Interviewer: The target is a STAS/SEC14 domain-containing protein from Pseudomonadota.

Target sequence: MDYQLTLVEKPGYLHAIATGSNSRETVALYLMQGLKECEARGCRRVLIESRLEGPRLPPWDTFEIASWHARLDQGIFDAIAYVDAKAPADMLDFVENVTSSRGLPLRVFPSAAAAEQWLASTLDEANAPPAMTGQNA

Starting minibinder: RLAALLELVRRGESTPETFVVSDGDYVFKFRPEGADDFIATFVSDDPEVVVTITRREFLSFRRLLLRARQ

Modelled complex:
Amino acid sequence: MDYQLTLVEKPGYLHAIATGSNSRETVALYLMQGLKECEARGCRRVLIESRLEGPRLPPWDTFEIASWHARLDQGIFDAIAYVDAKAPADMLDFVENVTSSRGLPLRVFPSAAAAEQWLASTLDEANAPPAMTGQNA
Amino acid sequence: RLAALLELVRRGESTPETFVVSDGDYVFKFRPEGADDFIATFVSDDPEVVVTITRREFLSFRRLLLRARQ
């Protein structure tokens, strides 16, 4: 296993940064570690940023990991932003389609800055009560 | 040959026929199942794997597989 996951607590989300070698094993392990760290902190909003080096996974491996991890993450997160600047756009689109088809609140972004803007925009929804309602009832 | 298969899939409505893409040692087969799903079969030297995917997943999967052959 040749990876490291660096965790940075931010206002309203956890920023998880993976470094090391890109492989089927390291991708699966860092995603599992990220899930466990978010659960331990009670964090339901995460920015997952891959900085792993090397070729991206083949399409079948990508499908298996995305679908498996979507099953494991059911009900745990309110928002997941995923960034991998080395991944081709069609790979990121495929990952988003696989995970969203399985009910995971995951969006892909070309940069950490774009991901952070999205996470900030959804933070008001997570903290604010519905405007039309029963704030008194 | 591949171009002909791509043309059939781009029409999207042509038939419930099996769509087949091969890339070296792998064969991916896709056939419609109902209005919104596809059965995806992944064939290699191991026992084949069969899963049901949505139409949106199929289209993005196909695009990714075709680019990887490039």

Every structure and binding effect discussed here is computed, not measured.

What does F42M+R56F+F61S do to the binder?

Designer: F42 is in strand 3, R56 and F61 in helix 2. Their contacts are unknown, since the starting binder has no reliable placement on the target. Predicted affinity is lower. The variant cannot be placed either, so the start remains our template.

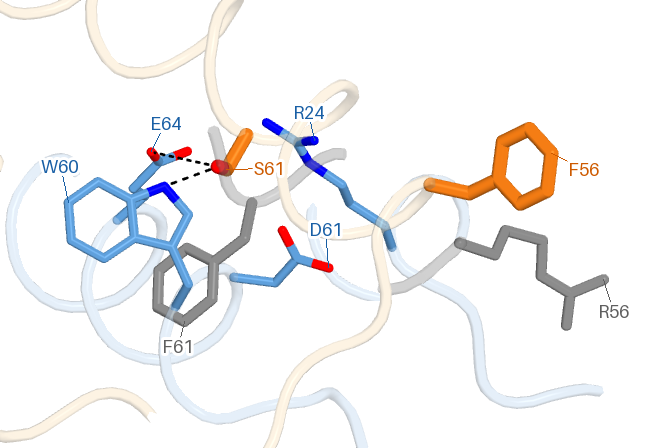
R56F and F61S near target R24, W60, D61 and E64, with the old binder overlaid on the new pose (old side chains gray, new orange, target blue). In every panel, a dashed line is a polar contact in that particular model; a bond that most other predictions lack is treated as absent in the text.

Interviewer: And F42A+V51I+L64I+R67K, spanning strands 3 and 4 and helix 2?

Designer: Predicted affinity is again lower. The binding mode stays uncertain, leaving no contacts to explain why.

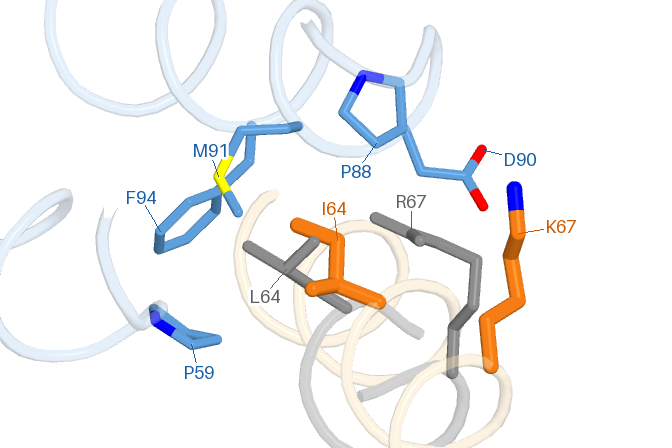
L64I and R67K with target P59, P88, D90, M91 and F94.

Interviewer: What about F42E+V49R+V51A, in those two strands and the loop between them?

Designer: Predicted affinity is far higher, and this becomes the template. The binder now has a defined position, with all three new residues against target W60. A51 also meets target F63. R49 forms salt bridges with target D61 and E64, despite lying near the target's positive R24. Complementary charge and a small side chain beside the aromatic rings may let the sheet settle, though no mutation can be credited alone.

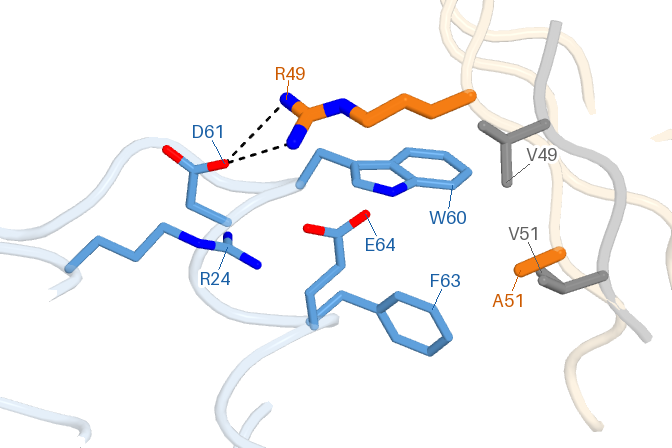
V49R and V51A with target R24, W60, D61, F63 and E64.

Interviewer: G34N+E42Q+P47E changes E42, on target W60, and two loop residues without lasting target contacts. How does it fare?

Designer: It has lower predicted affinity. Q42 still rests on W60 and neither loop position engages the target, so the contacts don't explain the drop.

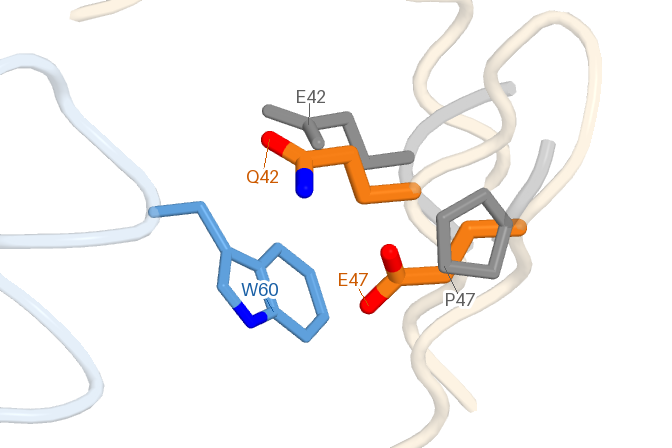
E42Q and P47E with target W60.

Interviewer: Binder A51 sits against target W60 and F63. What happens with A51M alone?

Designer: Predicted affinity is much lower, and the binder loses its clear placement. The space beside those rings probably fits a methyl group but not methionine's long side chain.

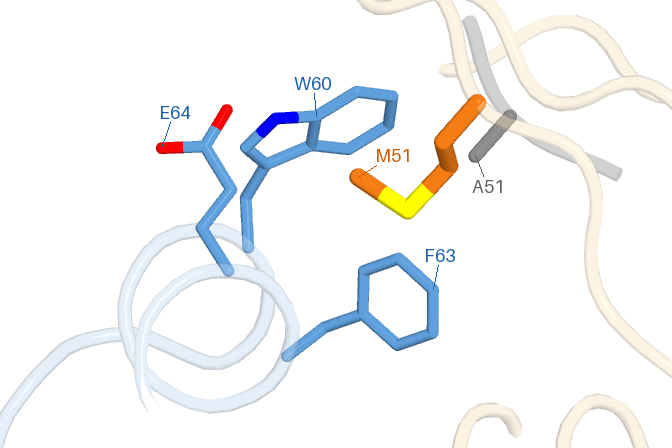
A51M with target W60, F63 and E64.

Interviewer: Consider R49W+T54L+S60W. R49 pairs with target D61 and E64, and T54 in strand 4 grazes target S101. S60 in helix 2 touches target F94 and hydrogen-bonds to N97.

Designer: The result is far lower predicted affinity, with no dependable complex. Lost salt bridges or crowding at binder position 60 could each contribute.

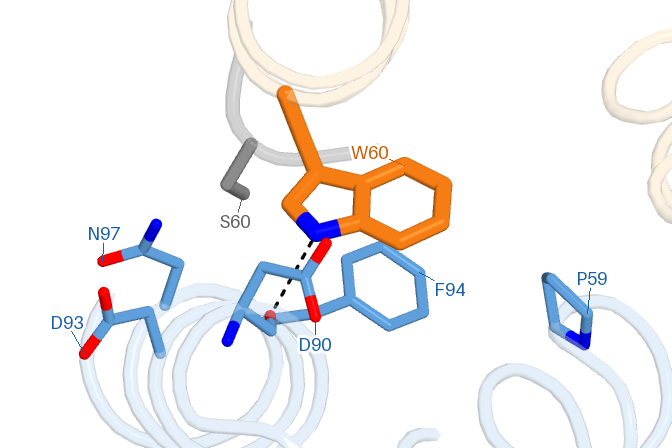
S60W with target P59, D90, D93, F94 and N97.

Interviewer: Binder E57, in helix 2, lies against target N97 and V98, hydrogen-bonds to S101 and forms a salt bridge with R102. What does E57Q do?

Designer: Predicted affinity is sharply lower, and the docking becomes uncertain. Glutamine has nearly the same shape and can still hydrogen-bond, which suggests that the negative charge facing R102 is what matters.

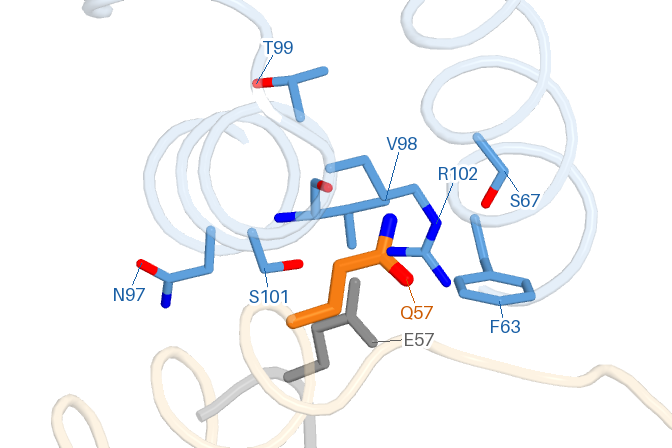
E57Q overlaid on the template's pose, with target residues including N97, V98, S101 and R102.

Interviewer: In A40V+E42L+R56N+L64M, both strand 3 residues start on target W60. R56 hydrogen-bonds to target N97, while L64 nestles against target P59, M91 and F94. What follows?

Designer: Much lower predicted affinity, without a trustworthy pose. Valine might crowd W60, or asparagine might fall short of N97, but these effects cannot be separated.

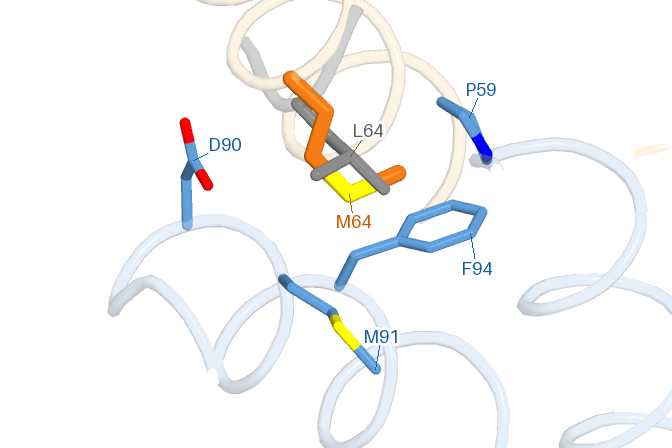
L64M with target P59, D90, M91 and F94.

Interviewer: How about R49Q+A51T+L64K? That changes the binder's salt-bridging arginine, its alanine beside the aromatics, and its leucine on target P59, M91 and F94.

Designer: Predicted affinity comes out far lower, and the interface is unresolved. Plausibly, glutamine gives up charge pairing, threonine needs more room, and lysine brings a charge into a nonpolar patch.

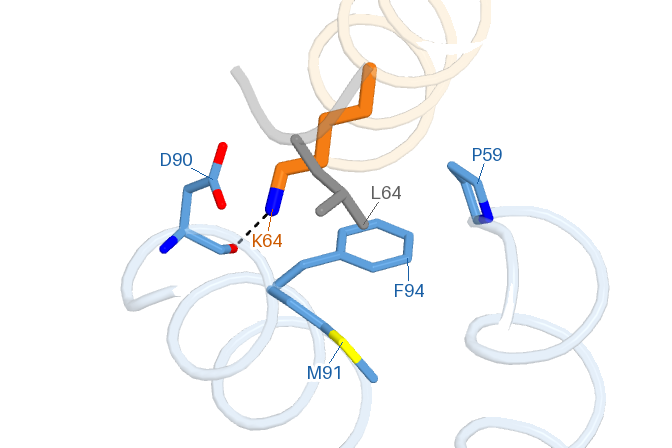
L64K with target P59, D90, M91 and F94.

Interviewer: F28Y+A51M+E57I+S60F alters F28 in strand 2 and A51, both on target W60, plus the residues hydrogen-bonded to target S101 and N97. The outcome?

Designer: Predicted affinity is far lower here too, with no reliable contacts to inspect. A51M is already damaging alone, and isoleucine cannot pair with target R102.

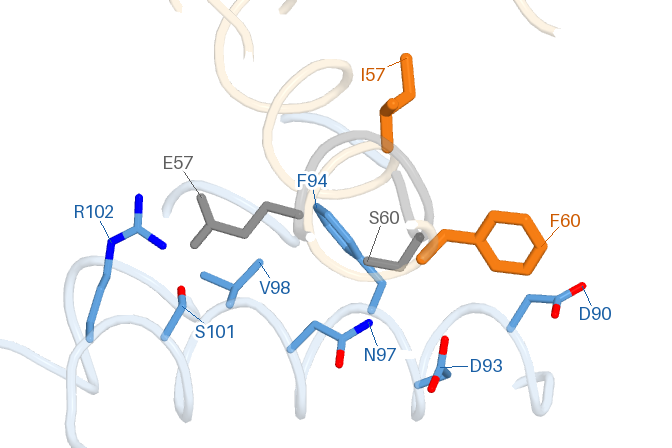
E57I and S60F overlaid on the template's pose, with target residues including F94, N97 and R102.

Interviewer: And A40V+R56N+E57Q, where A40 meets target W60 and the helix residues meet target N97?

Designer: This design has much lower predicted affinity and no settled position. E57Q could account for that by itself, so we learn little about the other two.

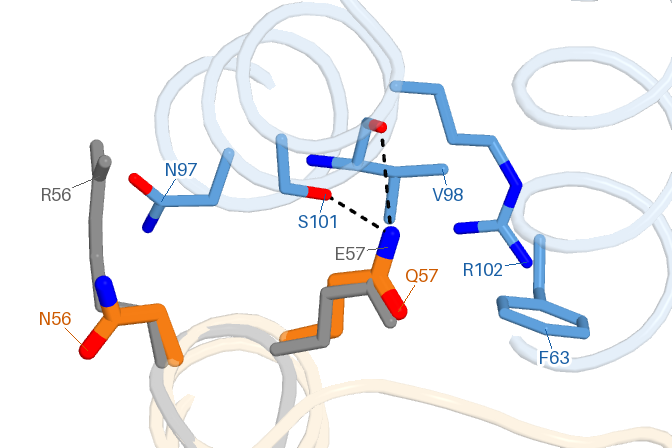
R56N and E57Q with target F63, N97, V98, S101 and R102.

Interviewer: What if the only mutation is F28M, at the binder phenylalanine touching target W60?

Designer: Predicted affinity is far lower, although the binder stays docked. M28 still touches W60, and binder L64 even adds a contact with target D90. A flat, rigid ring probably supports the tryptophan better than a flexible chain does.

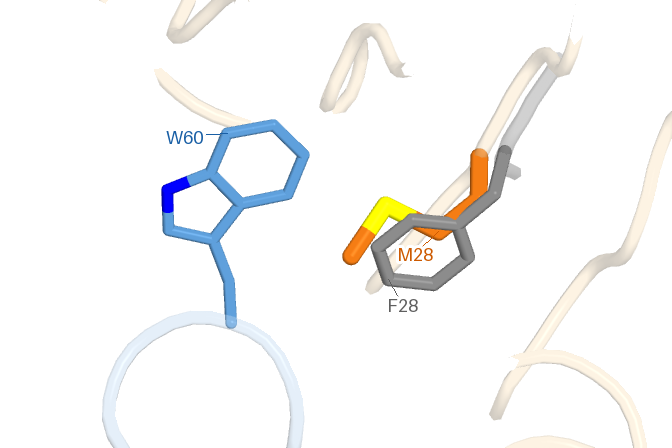
F28M with target W60.

Interviewer: R56E+E57Q+S60M+L64N runs along helix 2, whose original residues face the target from R102 and N97 across to M91 and P59. What is predicted?

Designer: Far lower predicted affinity, and no convincing arrangement of the two chains. Besides the known cost of E57Q, polar asparagine may suit the nonpolar patch poorly.

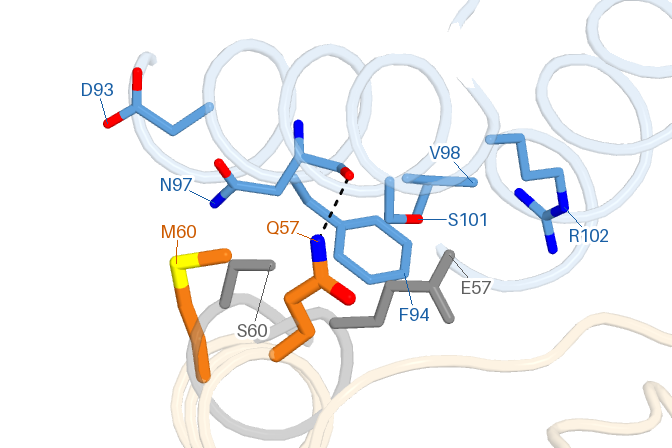
E57Q and S60M with target D93, F94, N97, V98, S101 and R102.

Interviewer: What about E57D, at the glutamate paired with target R102?

Designer: Predicted affinity is much lower, and the placement turns doubtful. Aspartate keeps the charge but is one carbon shorter. Taken with E57Q, this suggests the position needs both charge and reach.

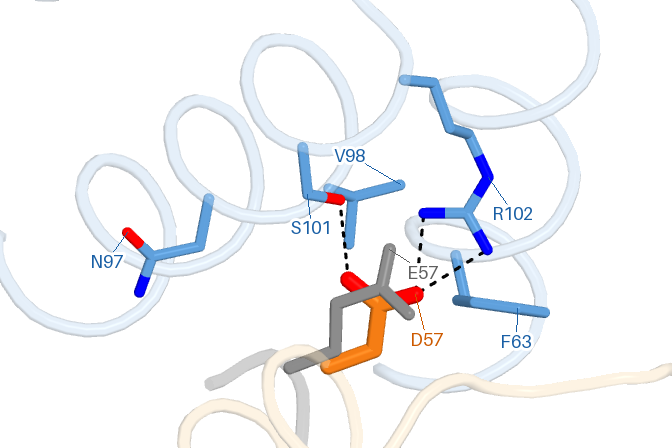
E57D with target F63, N97, V98, S101 and R102.

Interviewer: And L64W, at the leucine on target P59, M91 and F94?

Designer: Predicted affinity is higher, making this the new template. W64 keeps those partners and adds target T62 and D90. Elsewhere, binder F28 gains target P59, while binder F61 loses target F63 and binder R67 loses target P88. The broad indole ring likely covers this patch more fully than leucine.

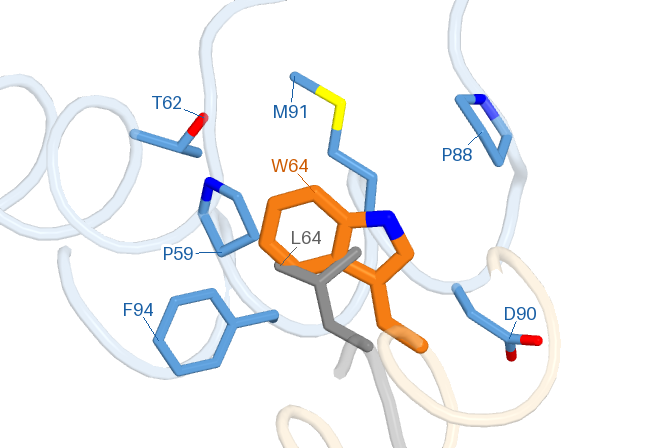
L64W with target P59, T62, P88, D90, M91 and F94.

Interviewer: Take A40S+V50I+E57K+S60D. A40 rests on target W60, which V50 in strand 4 only brushes. E57 pairs with target R102, and S60 bonds to target N97.

Designer: Against the new template, predicted affinity is far lower, with no clear binding mode. K57 may repel target R102, and D60 may sit unfavorably near target D93, though neither is tested alone.

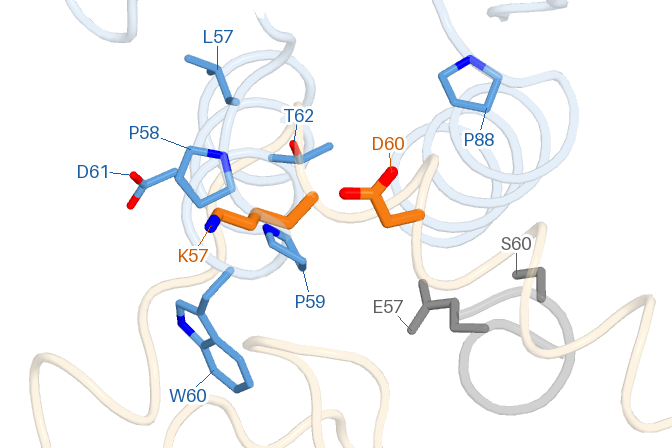
E57K and S60D overlaid on the template's pose, with target residues including P59, W60 and D61.

Interviewer: How does V9A+T41E+E48T+T52I fare? V9 in helix 1 and E48 in a loop have no persistent target contacts. On the strands, T41 skims target W60 and T52 skims target R102.

Designer: Predicted affinity is higher, and these mutations are kept. The new residues touch the target as little as the old ones. Binder R56 gains a backbone hydrogen bond with target N97, while binder R49 loses its salt bridge to target E64. The benefit may be indirect, as the contacts don't clearly explain it.

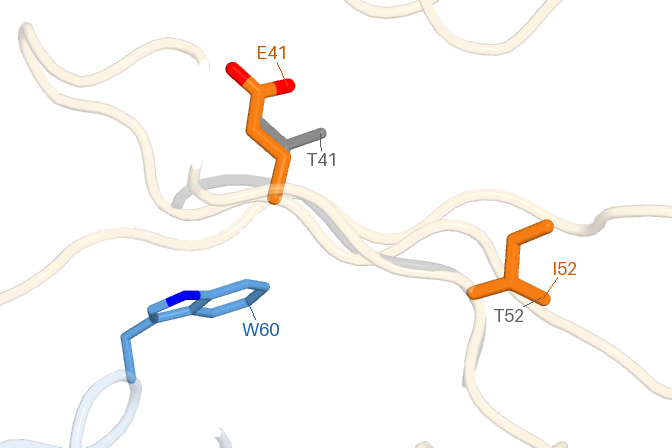
T41E and T52I with target W60.

Interviewer: Which design is best overall?

Designer: That one, with far higher predicted affinity than the start and a confidently modelled interface. It carries V9A+T41E+F42E+E48T+V49R+V51A+T52I+L64W.

Final sequence: RLAALLELARRGESTPETFVVSDGDYVFKFRPEGADDFIAEEVSDDPTRVAIITRREFLSFRRWLLRARQ

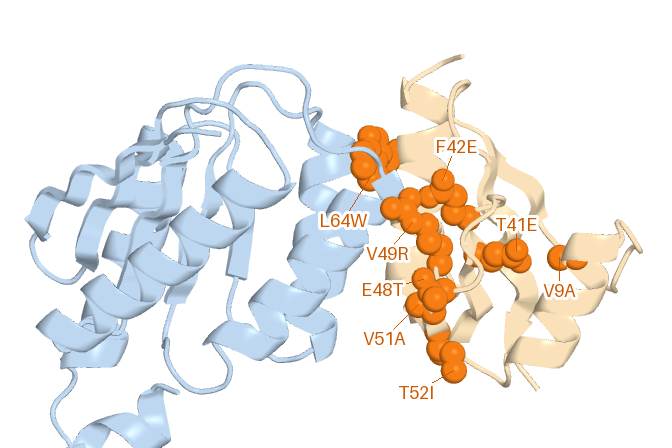
The final complex, with the target pale blue, the binder pale orange and side chains that differ from the start as orange spheres.

Interviewer: So what does this target want from a binder?

Designer: The predictions favor a sheet fitted closely around target P59, W60 and F63. On the binder, that means aromatic F28 and small A51, with Y26, A40, E42 and I53 completing the surface and positive R49 reaching target D61.

Along helix 2, they favor glutamate at 57 for target R102, and tryptophan at 64 over target P59, M91 and F94. Binder F61 and L65 add nonpolar packing, R56 and S60 hydrogen-bond to target N97, and binder R63 and R67 pair with target D90, with R63 also reaching D93.

The clearest things to avoid are neutralizing or shortening E57, and putting methionine at 28 or 51. Bulky residues at binder position 60 and polar ones at 64 also look unfavorable, but that evidence comes only from combined mutations.